# Side-chain changes in a minibinder against a coral fatty acid ligase

A leucine projects from a helix of the target, long-chain-fatty-acid ligase 1 isoform X1 from Malacalcyonacea, offering a hydrophobic foothold among lysines. A 78-residue minibinder is modelled across this helix and the neighbouring strands. All structures and binding effects described here are computed, not measured.

Target sequence, possibly one domain of the protein: MSSDLNLAGICGVGIRNGTLNIIGRKKSIFKLSQGEYVAPDKIENIYIKSPYVAQAFVHGDGLKSCIVGIIVPDEEILMGWATENSLSKTFNELCHNEHVKDMILKDIVARGKEAKLASFEQVKNIKLHSELFSVENGLLTPTLKSKRLTVQKRFAKELHQLLI

Starting binder: GHLTEEEERILERFANAYIKVVDDDEDQAIPFSEDEKRILRRVLKRIYDGEHIPFPYLFLDFNIIKKAIEELEKYLNQ

Folding the sequences together gives this model.
């Protein structure tokens, strides 16, 4: 099985004096199965304009025609929404609630439409996650950017399921 | 597609180095022994040829796998 370049970065490999070297230039784009290029940082920056979104992580696989996301909801905003809708649930419980997921998905897709994202640039599904990405938990760099491969490894099973 | 403990350890070292290059912009130099290079080539070739990839390694891009196999084969076949 082979795929087109679908990396957050571009890497070279070589052996010098018996040592395996991996070097690269950071580049945050990937290519979908039908040849479309996606810039996940662009989409993530659009989705965080939703009041319900504290953090967004957008993921795609070169063998798939769609993209998916992990959303950490804004806890204060989501708990306020839950109260207005007479839901007596914890934040963690809301992050596993399908109605909450569908509401947030609808909202971020609306933000994408306002920003003129193409259909292939919109996530088709999301997983809600209750813990913020941080430097302390190893999911953000010191400059507060997502460690894309680390996140992909951490959530590999969930992302795989979303892309089925 | 099962990996021995040694095979998995070697694959994990490769995978972690790749993560650091991409996520942290830190070029990596991994001093694999000659035996470890042979094992790594074999493991990567099994993955590239379509054997099941354990979930923790699904992030490995087939282009980086192919490049690593090519370099390992050039080195080991000199």
């Amino acid at each position: 099985m082979s795929s087109d370049l679908n990396l957050a970065g571009i890497c070279g490999v070589g052996i010098r004096n018996g040592t395996l070297n991996i070097i690269g230039r950071k580049k945050s784009i990937f290519k979908l199965s039908q040849g479309e290029y996606v810039a996940p940082d662009k989409i993530e920056n659009i989705y965080i304009k939703s009041p319900y979104v504290a953090q967004a992580f957008v993921h795609g696989d070169g063998l798939k025609s769609c993209i998916v996301g992990i959303i950490v909801p804004d806890e204060e905003i989501l708990m306020g929404w839950a109260t207005e809708n007479s839901l007596s649930k914890t934040f963690n419980e809301l992050c596993h609630n399908e109605h909450v997921k569908d509401m947030i998905l609808k909202d971020i897709v609306a933000r994408g439409k306002e920003a003129k994202l193409a259909s292939f640039e919109q996530v088709k599904n999301i997983k809600l996650h209750s813990e913020l990405f941080s430097v302390e938990n190893g999911l953000l760099t010191p400059t507060l950017k997502s460690k894309r491969l680390t996140v992909q490894k951490r959530f590999a099973k969930e992302l795989h399921q979303l892309l089925i | 597609g099962h990996l021995t403990e040694e095979e998995e350890r070697i694959l994990e070292r490769f995978a972690n180095a790749y993560i650091k290059v991409v996520d942290d912009d830190e070029d990596q130099a991994i001093p694999f022994s000659e035996d470890e290079k042979r094992i790594l080539r074999r493991v990567l070739k099994r993955i590239y040829d379509g054997e099941h990839i354990p979930f923790p390694y699904l992030f490995l891009d087939f282009n980086i796998i192919k490049k690593a196999i090519e370099e390992l084969e050039k080195y080991l076949n000199q």

The binder's first helix meets that leucine, Leu149, and target Lys153, while a short binder strand pairs with target Leu20 and Ile22. Each candidate is made from and compared with the reference, the best design so far.

## Phe28 and Pro75

With phenylalanine in place of Gln28 and proline in place of Tyr75, the candidate ranks far worse. In the reference, Gln28 shares a backbone hydrogen bond with target Ile22, and Tyr75 rests against target Ile15 and Gly18. The candidate cannot be placed reliably on the target. Proline may disrupt the third helix, but neither change is isolated, and both are dropped.

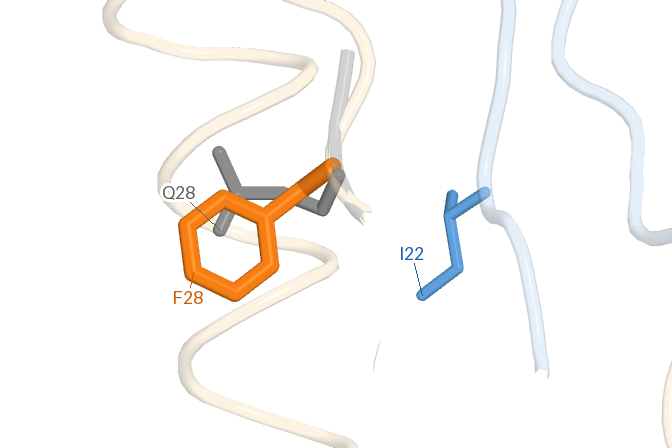
Phenylalanine in place of Gln28 near target Ile22, with the old side chain gray, the new one orange and the target blue. Each close-up shows one of several predicted models, with close polar atoms joined by dashes; the discussion ignores those that don't recur across predictions.

## Gly25 and Ala71

Glycine in place of Asp25 and alanine in place of Glu71 leave predicted binding about the same. Loop position 25 loses only a marginal contact with target Lys26. Ala71 still meets target Val13 and Gly14, suggesting that this patch does not need the carboxylate. The reference stands.

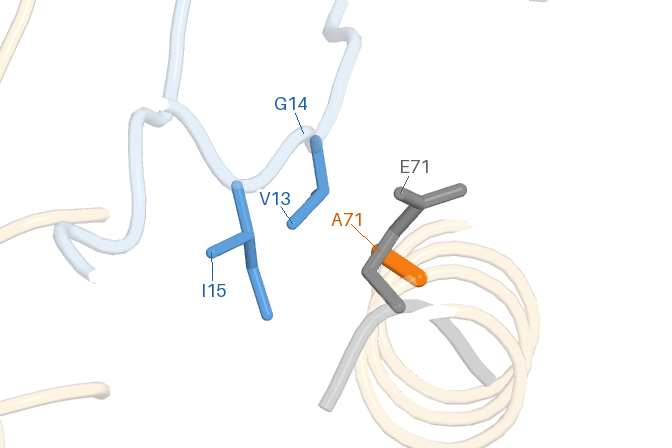
Alanine in place of Glu71, with target Val13, Gly14 and Ile15.

## Thr19 and Asn75

Threonine in place of Ile19 and asparagine in place of Tyr75 are predicted to weaken binding. Thr19 still contacts target Leu149, while Asn75 keeps target Ile15 but loses Gly18. Binder Glu12 and Asn16 also lose their salt bridge and hydrogen bond to target Lys153. Smaller polar side chains may cover these hydrophobic surfaces poorly, and neither is kept.

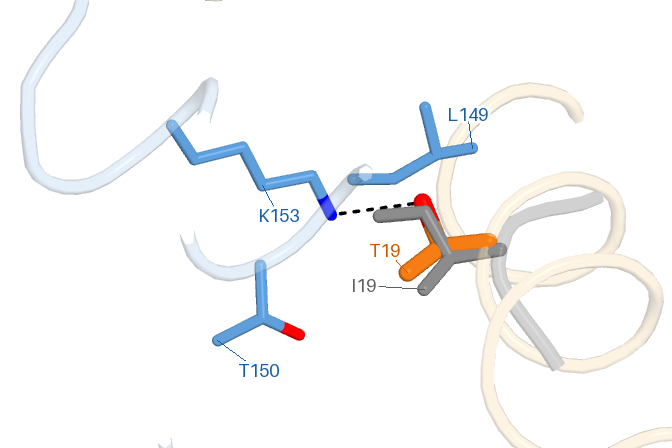
Threonine in place of Ile19, with target Leu149, Thr150 and Lys153.

## Thr28, Ile32 and Met72

A candidate with threonine in place of Gln28, isoleucine in place of Phe32 and methionine in place of Leu72 ranks worse and is discarded. All three positions keep their partners, and Ile32 adds contact with target Thr19 and a backbone hydrogen bond to target Gly18. Binder Lys37 and Tyr75, however, lose hold of that glycine. These mixed gains and losses give no clear explanation.

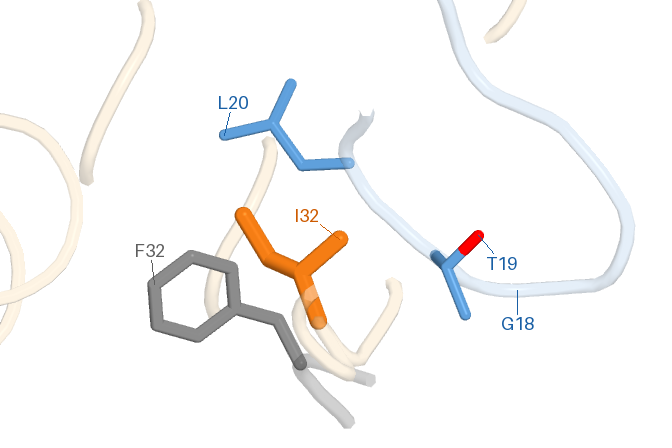
Isoleucine in place of Phe32, with target Gly18, Thr19 and Leu20.

## Gly29 and Leu67

Glycine in place of Ala29 and leucine in place of Lys67 make little difference to the ranking. Strand position 29 only grazes the target in either form. Leu67 retains contact with target Val13 but cannot donate lysine's hydrogen bond to the target Cys11 backbone, so that bond appears dispensable. Neither change is adopted.

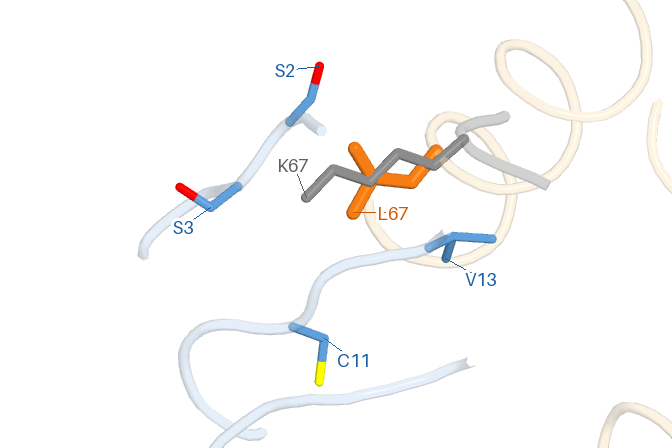
Leucine in place of Lys67, with target Ser2, Ser3, Cys11 and Val13.

## Pro27 and Lys51

Proline in place of Asp27, together with lysine in place of Glu51, is predicted to strengthen binding. Asp27 lies against target Ile23, whereas Pro27 merely brushes Ile22 and Ile23, and position 51 has no lasting partner before or after. Elsewhere, binder Phe55 gains target Ala156 and binder Leu72 gains target Leu20.

Contacts at the changed positions do not explain the gain. Proline may stiffen the loop leading into the binder's strand, although a contribution from Lys51 cannot be excluded. This candidate becomes the reference.

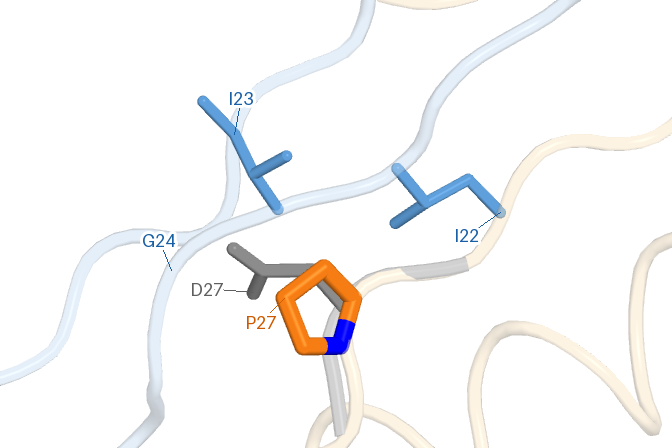
Proline in place of Asp27, with target Ile22, Ile23 and Gly24.

## Leu14, Met62 and Phe64

With leucine in place of Phe14, methionine in place of Phe62 and phenylalanine in place of Ile64, the design ranks worse. The Phe14 ring in the first helix covers target Leu20 and Ile22, which leucine scarcely reaches. Position 62 goes from no persistent contact to a faint one with target Met1, and Phe64 adds target Ile22 to Cys11 and Val13. Lost coverage at position 14 is a plausible cause, and the set is rejected.

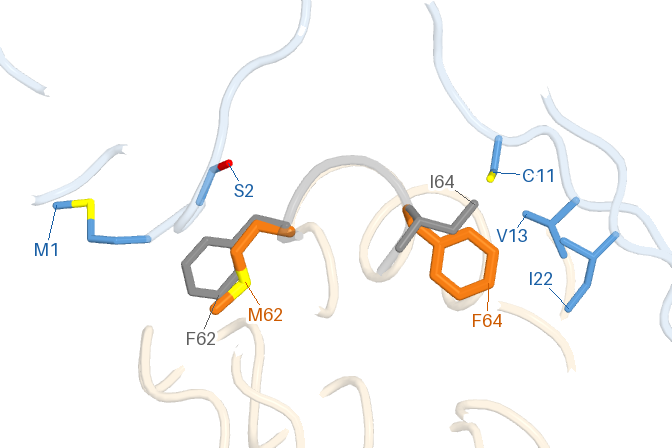
Phenylalanine in place of Ile64 and methionine in place of Phe62, with target Met1, Cys11, Val13 and Ile22.

## Ala21 and Val55

Alanine in place of Val21 and valine in place of Phe55 give a candidate that ranks better. Ala21 still sits against target Ile22 and Ile23, and Val55 keeps target Lys157 and His160 while losing Ala156. Binder Ile19 now reaches target Lys153, binder Leu58 meets target His160, and binder Asp61 forms a salt bridge with target Lys27. Reduced bulk may let neighbouring residues settle onto the target. Both changes are carried forward.

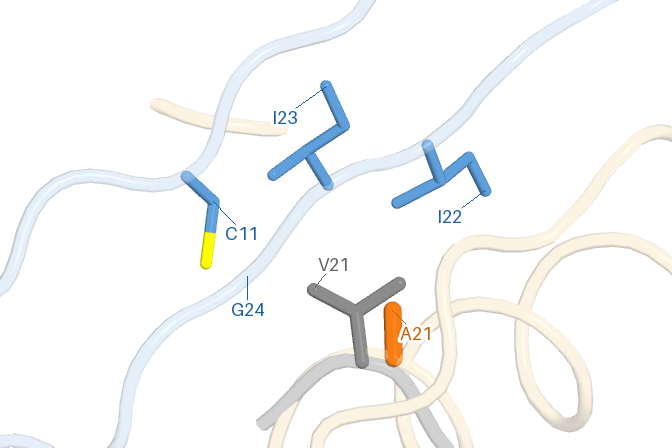
Alanine in place of Val21, with target Cys11, Ile22, Ile23 and Gly24.

## Tyr59 and Val62

Tyrosine in place of Phe59 and valine in place of Phe62 rank level with the reference, which is retained. The ring at loop position 59 stays against target Lys153 and extends to Gln152, while position 62 gives up a glancing contact with target Leu63. The large side chain at 62 seems to contribute little here.

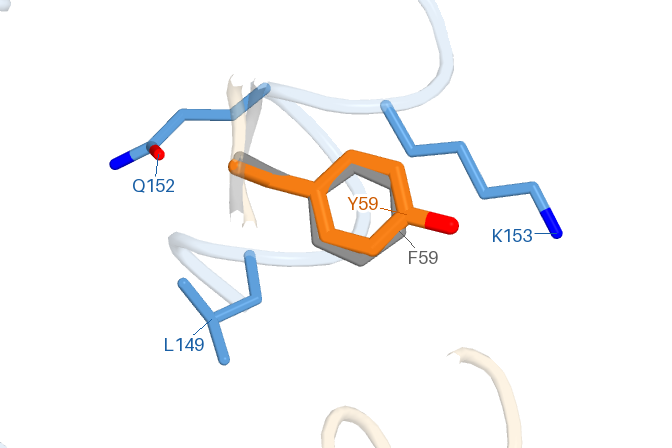
Tyrosine in place of Phe59, with target Leu149, Gln152 and Lys153.

## His32 and Trp59

Histidine in place of Phe32 and tryptophan in place of Phe59 are predicted to weaken binding greatly. The more polar His32 loses phenylalanine's contact with target Leu20. Trp59 touches target Gln152 and Lys153, as tyrosine does, but binder Glu12, Asn16 and Ile19 all disengage from Lys153. The larger ring may displace that lysine, the loss at Leu20 may be costly, or both. Neither change is kept.

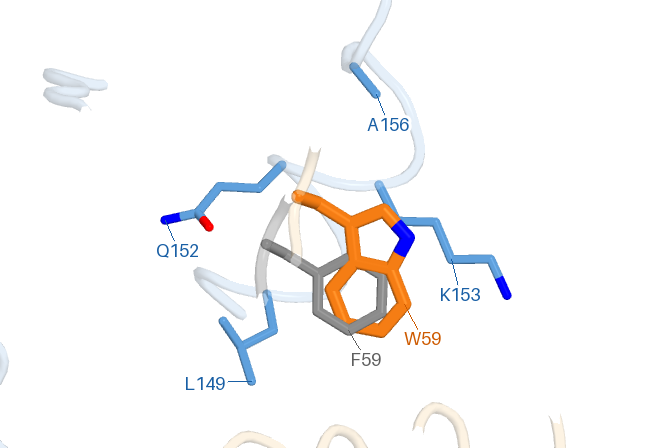
Tryptophan in place of Phe59, with target Leu149, Gln152, Lys153 and Ala156.

## Phe22 and Asp55

The candidate carrying phenylalanine in place of Val22 and aspartate in place of Val55 ranks worse and is set aside. Phe22 reaches beyond target Leu149 to Gly24 and Arg25, and Asp55 forms a salt bridge with target Lys157 but leaves His160. Meanwhile, binder Ile19 loses target Leu149, and binder Glu12 and Asn16 lose target Lys153. The added bulk may shift the first helix at a cost that outweighs the new contacts.

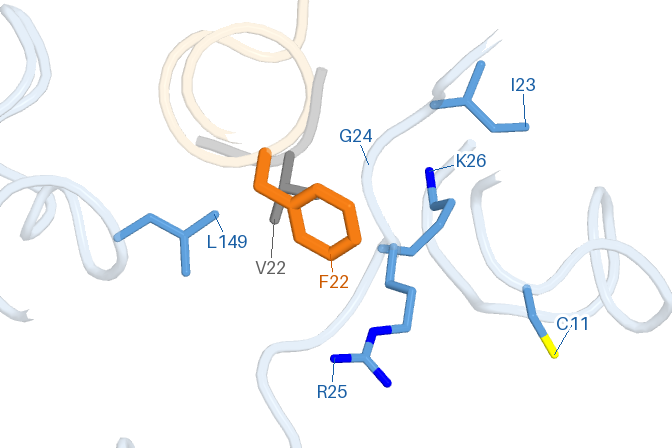
Phenylalanine in place of Val22, with target Gly24, Arg25, Lys26 and Leu149.

## Gly17, Tyr37 and Leu67

With glycine in place of Ala17, tyrosine in place of Lys37 and leucine in place of Lys67, predicted binding is essentially unchanged. Position 17 still only skims target Ile22. Tyr37, in the second helix, trades target Gly18 for contact with Ile15 and Leu20 and hydrogen bonds to the backbone of Arg16, Thr19 and Leu20. Leu67 moves from target Val13 to Ser3 and Cys11. Any benefit might be offset by glycine's poor helix propensity. The reference stays.

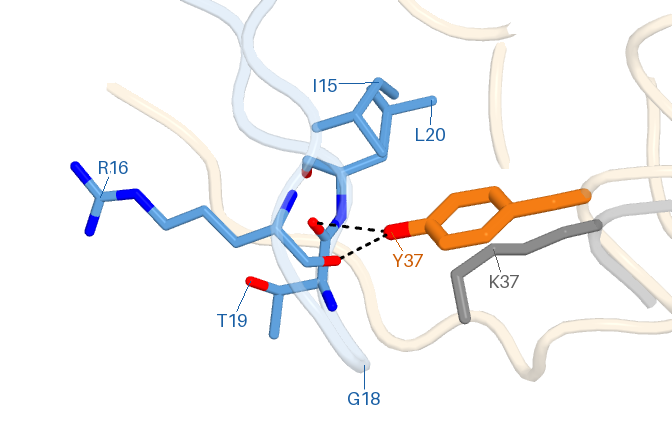
Tyrosine in place of Lys37, with target Ile15, Arg16, Gly18, Thr19 and Leu20.

## Leu19 and Ile22

Leucine in place of Ile19 and isoleucine in place of Val22 rank about the same as the reference and are not adopted. Both positions keep target Leu149, and binder Ile22 adds target Cys11 and Gly24, although binder Glu12 loses its salt bridge to target Lys153. This helix face appears to tolerate modest aliphatic exchanges.

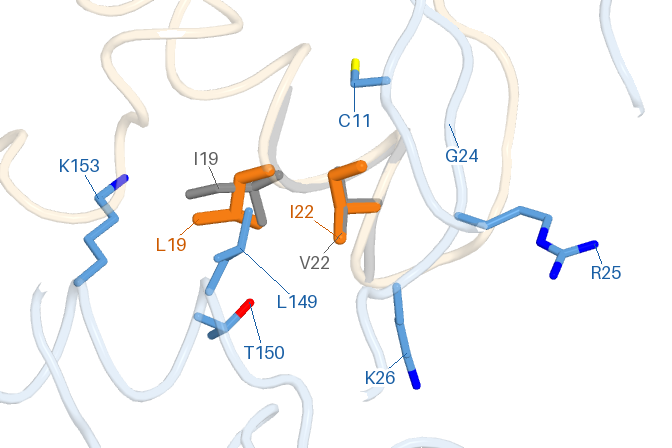
Isoleucine in place of Val22 and leucine in place of Ile19, with target Cys11, Gly24, Leu149 and Lys153.

## Asp16, Ile58 and Phe64

Aspartate in place of Asn16, isoleucine in place of Leu58 and phenylalanine in place of Ile64 are predicted to strengthen binding. Asp16 turns a hydrogen bond with target Lys153 into a salt bridge, alongside that of binder Glu12. Ile58 shifts from target His160 to the nonpolar Ala156 and Leu159, and Phe64 again extends from target Cys11 and Val13 to Ile22.

Charge pairing and fuller hydrophobic coverage could both help. Phe64 also appears in an earlier candidate that ranks worse, so it does not ensure a gain. All three changes enter the reference.

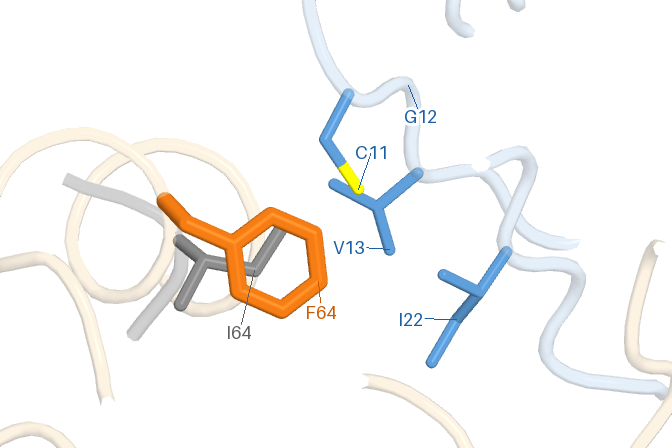
Phenylalanine in place of Ile64, with target Cys11, Gly12, Val13 and Ile22.

## Gly25, Lys31 and Ile72

Glycine in place of Asp25, lysine in place of Pro31 and isoleucine in place of Leu72 leave the ranking much as it is. Position 25 still lacks a stable partner, position 31 remains at the fringe of target Thr19, and Ile72 preserves contact with target Ile15. The similar contacts fit the neutral result, and the reference is retained.

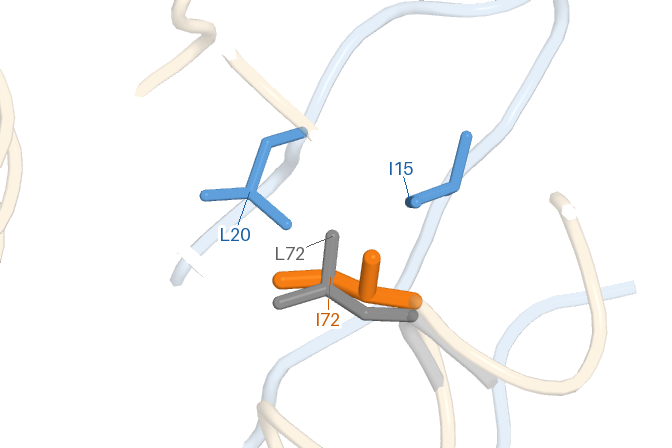
Isoleucine in place of Leu72, with target Ile15 and Leu20.

## The resulting design

The best design carries Asp16, Ala21, Pro27, Lys51, Val55, Ile58 and Phe64. It ranks far better than the start, and its interface is predicted with confidence.

Final binder: GHLTEEEERILERFADAYIKAVDDDEPQAIPFSEDEKRILRRVLKRIYDGKHIPVPYIFLDFNFIKKAIEELEKYLNQ

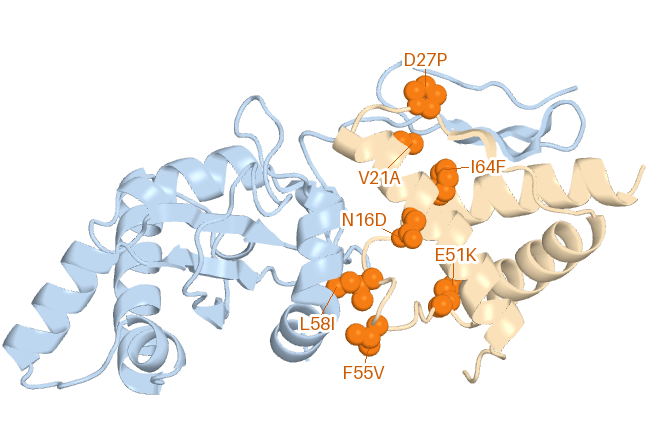
The final complex, with the target pale blue, the binder pale orange and side chains that differ from the start as orange spheres.

## What the predictions favor

At the target helix, the predictions favor hydrophobic cover for Leu149 from binder Tyr18 and medium-sized aliphatic residues at 19 and 22. Acidic residues at binder positions 12 and 16 suit target Lys153, with phenylalanine or tyrosine beside it at 59. Binder Asp23 and Asp24 bond to the stretch from target Lys147 to Thr150, though neither is varied.

At the target strands, the favored design pairs its backbone through positions 28 and 30 and covers target Val13, Ile15, Leu20 and Ile22 with aromatic residues at 14, 32, 64 and 75. It also has alanine at 21, proline at 27 and aliphatic side chains at 55 and 58.

Because the changes come in groups, individual preferences remain inferences. The predictions argue against proline in the third helix, smaller or more polar residues at 14, 19, 32 and 75, and extra bulk such as Phe22 or Trp59. Every candidate that loses the bonds from both binder positions 12 and 16 to target Lys153 ranks worse, even when it gains contacts elsewhere.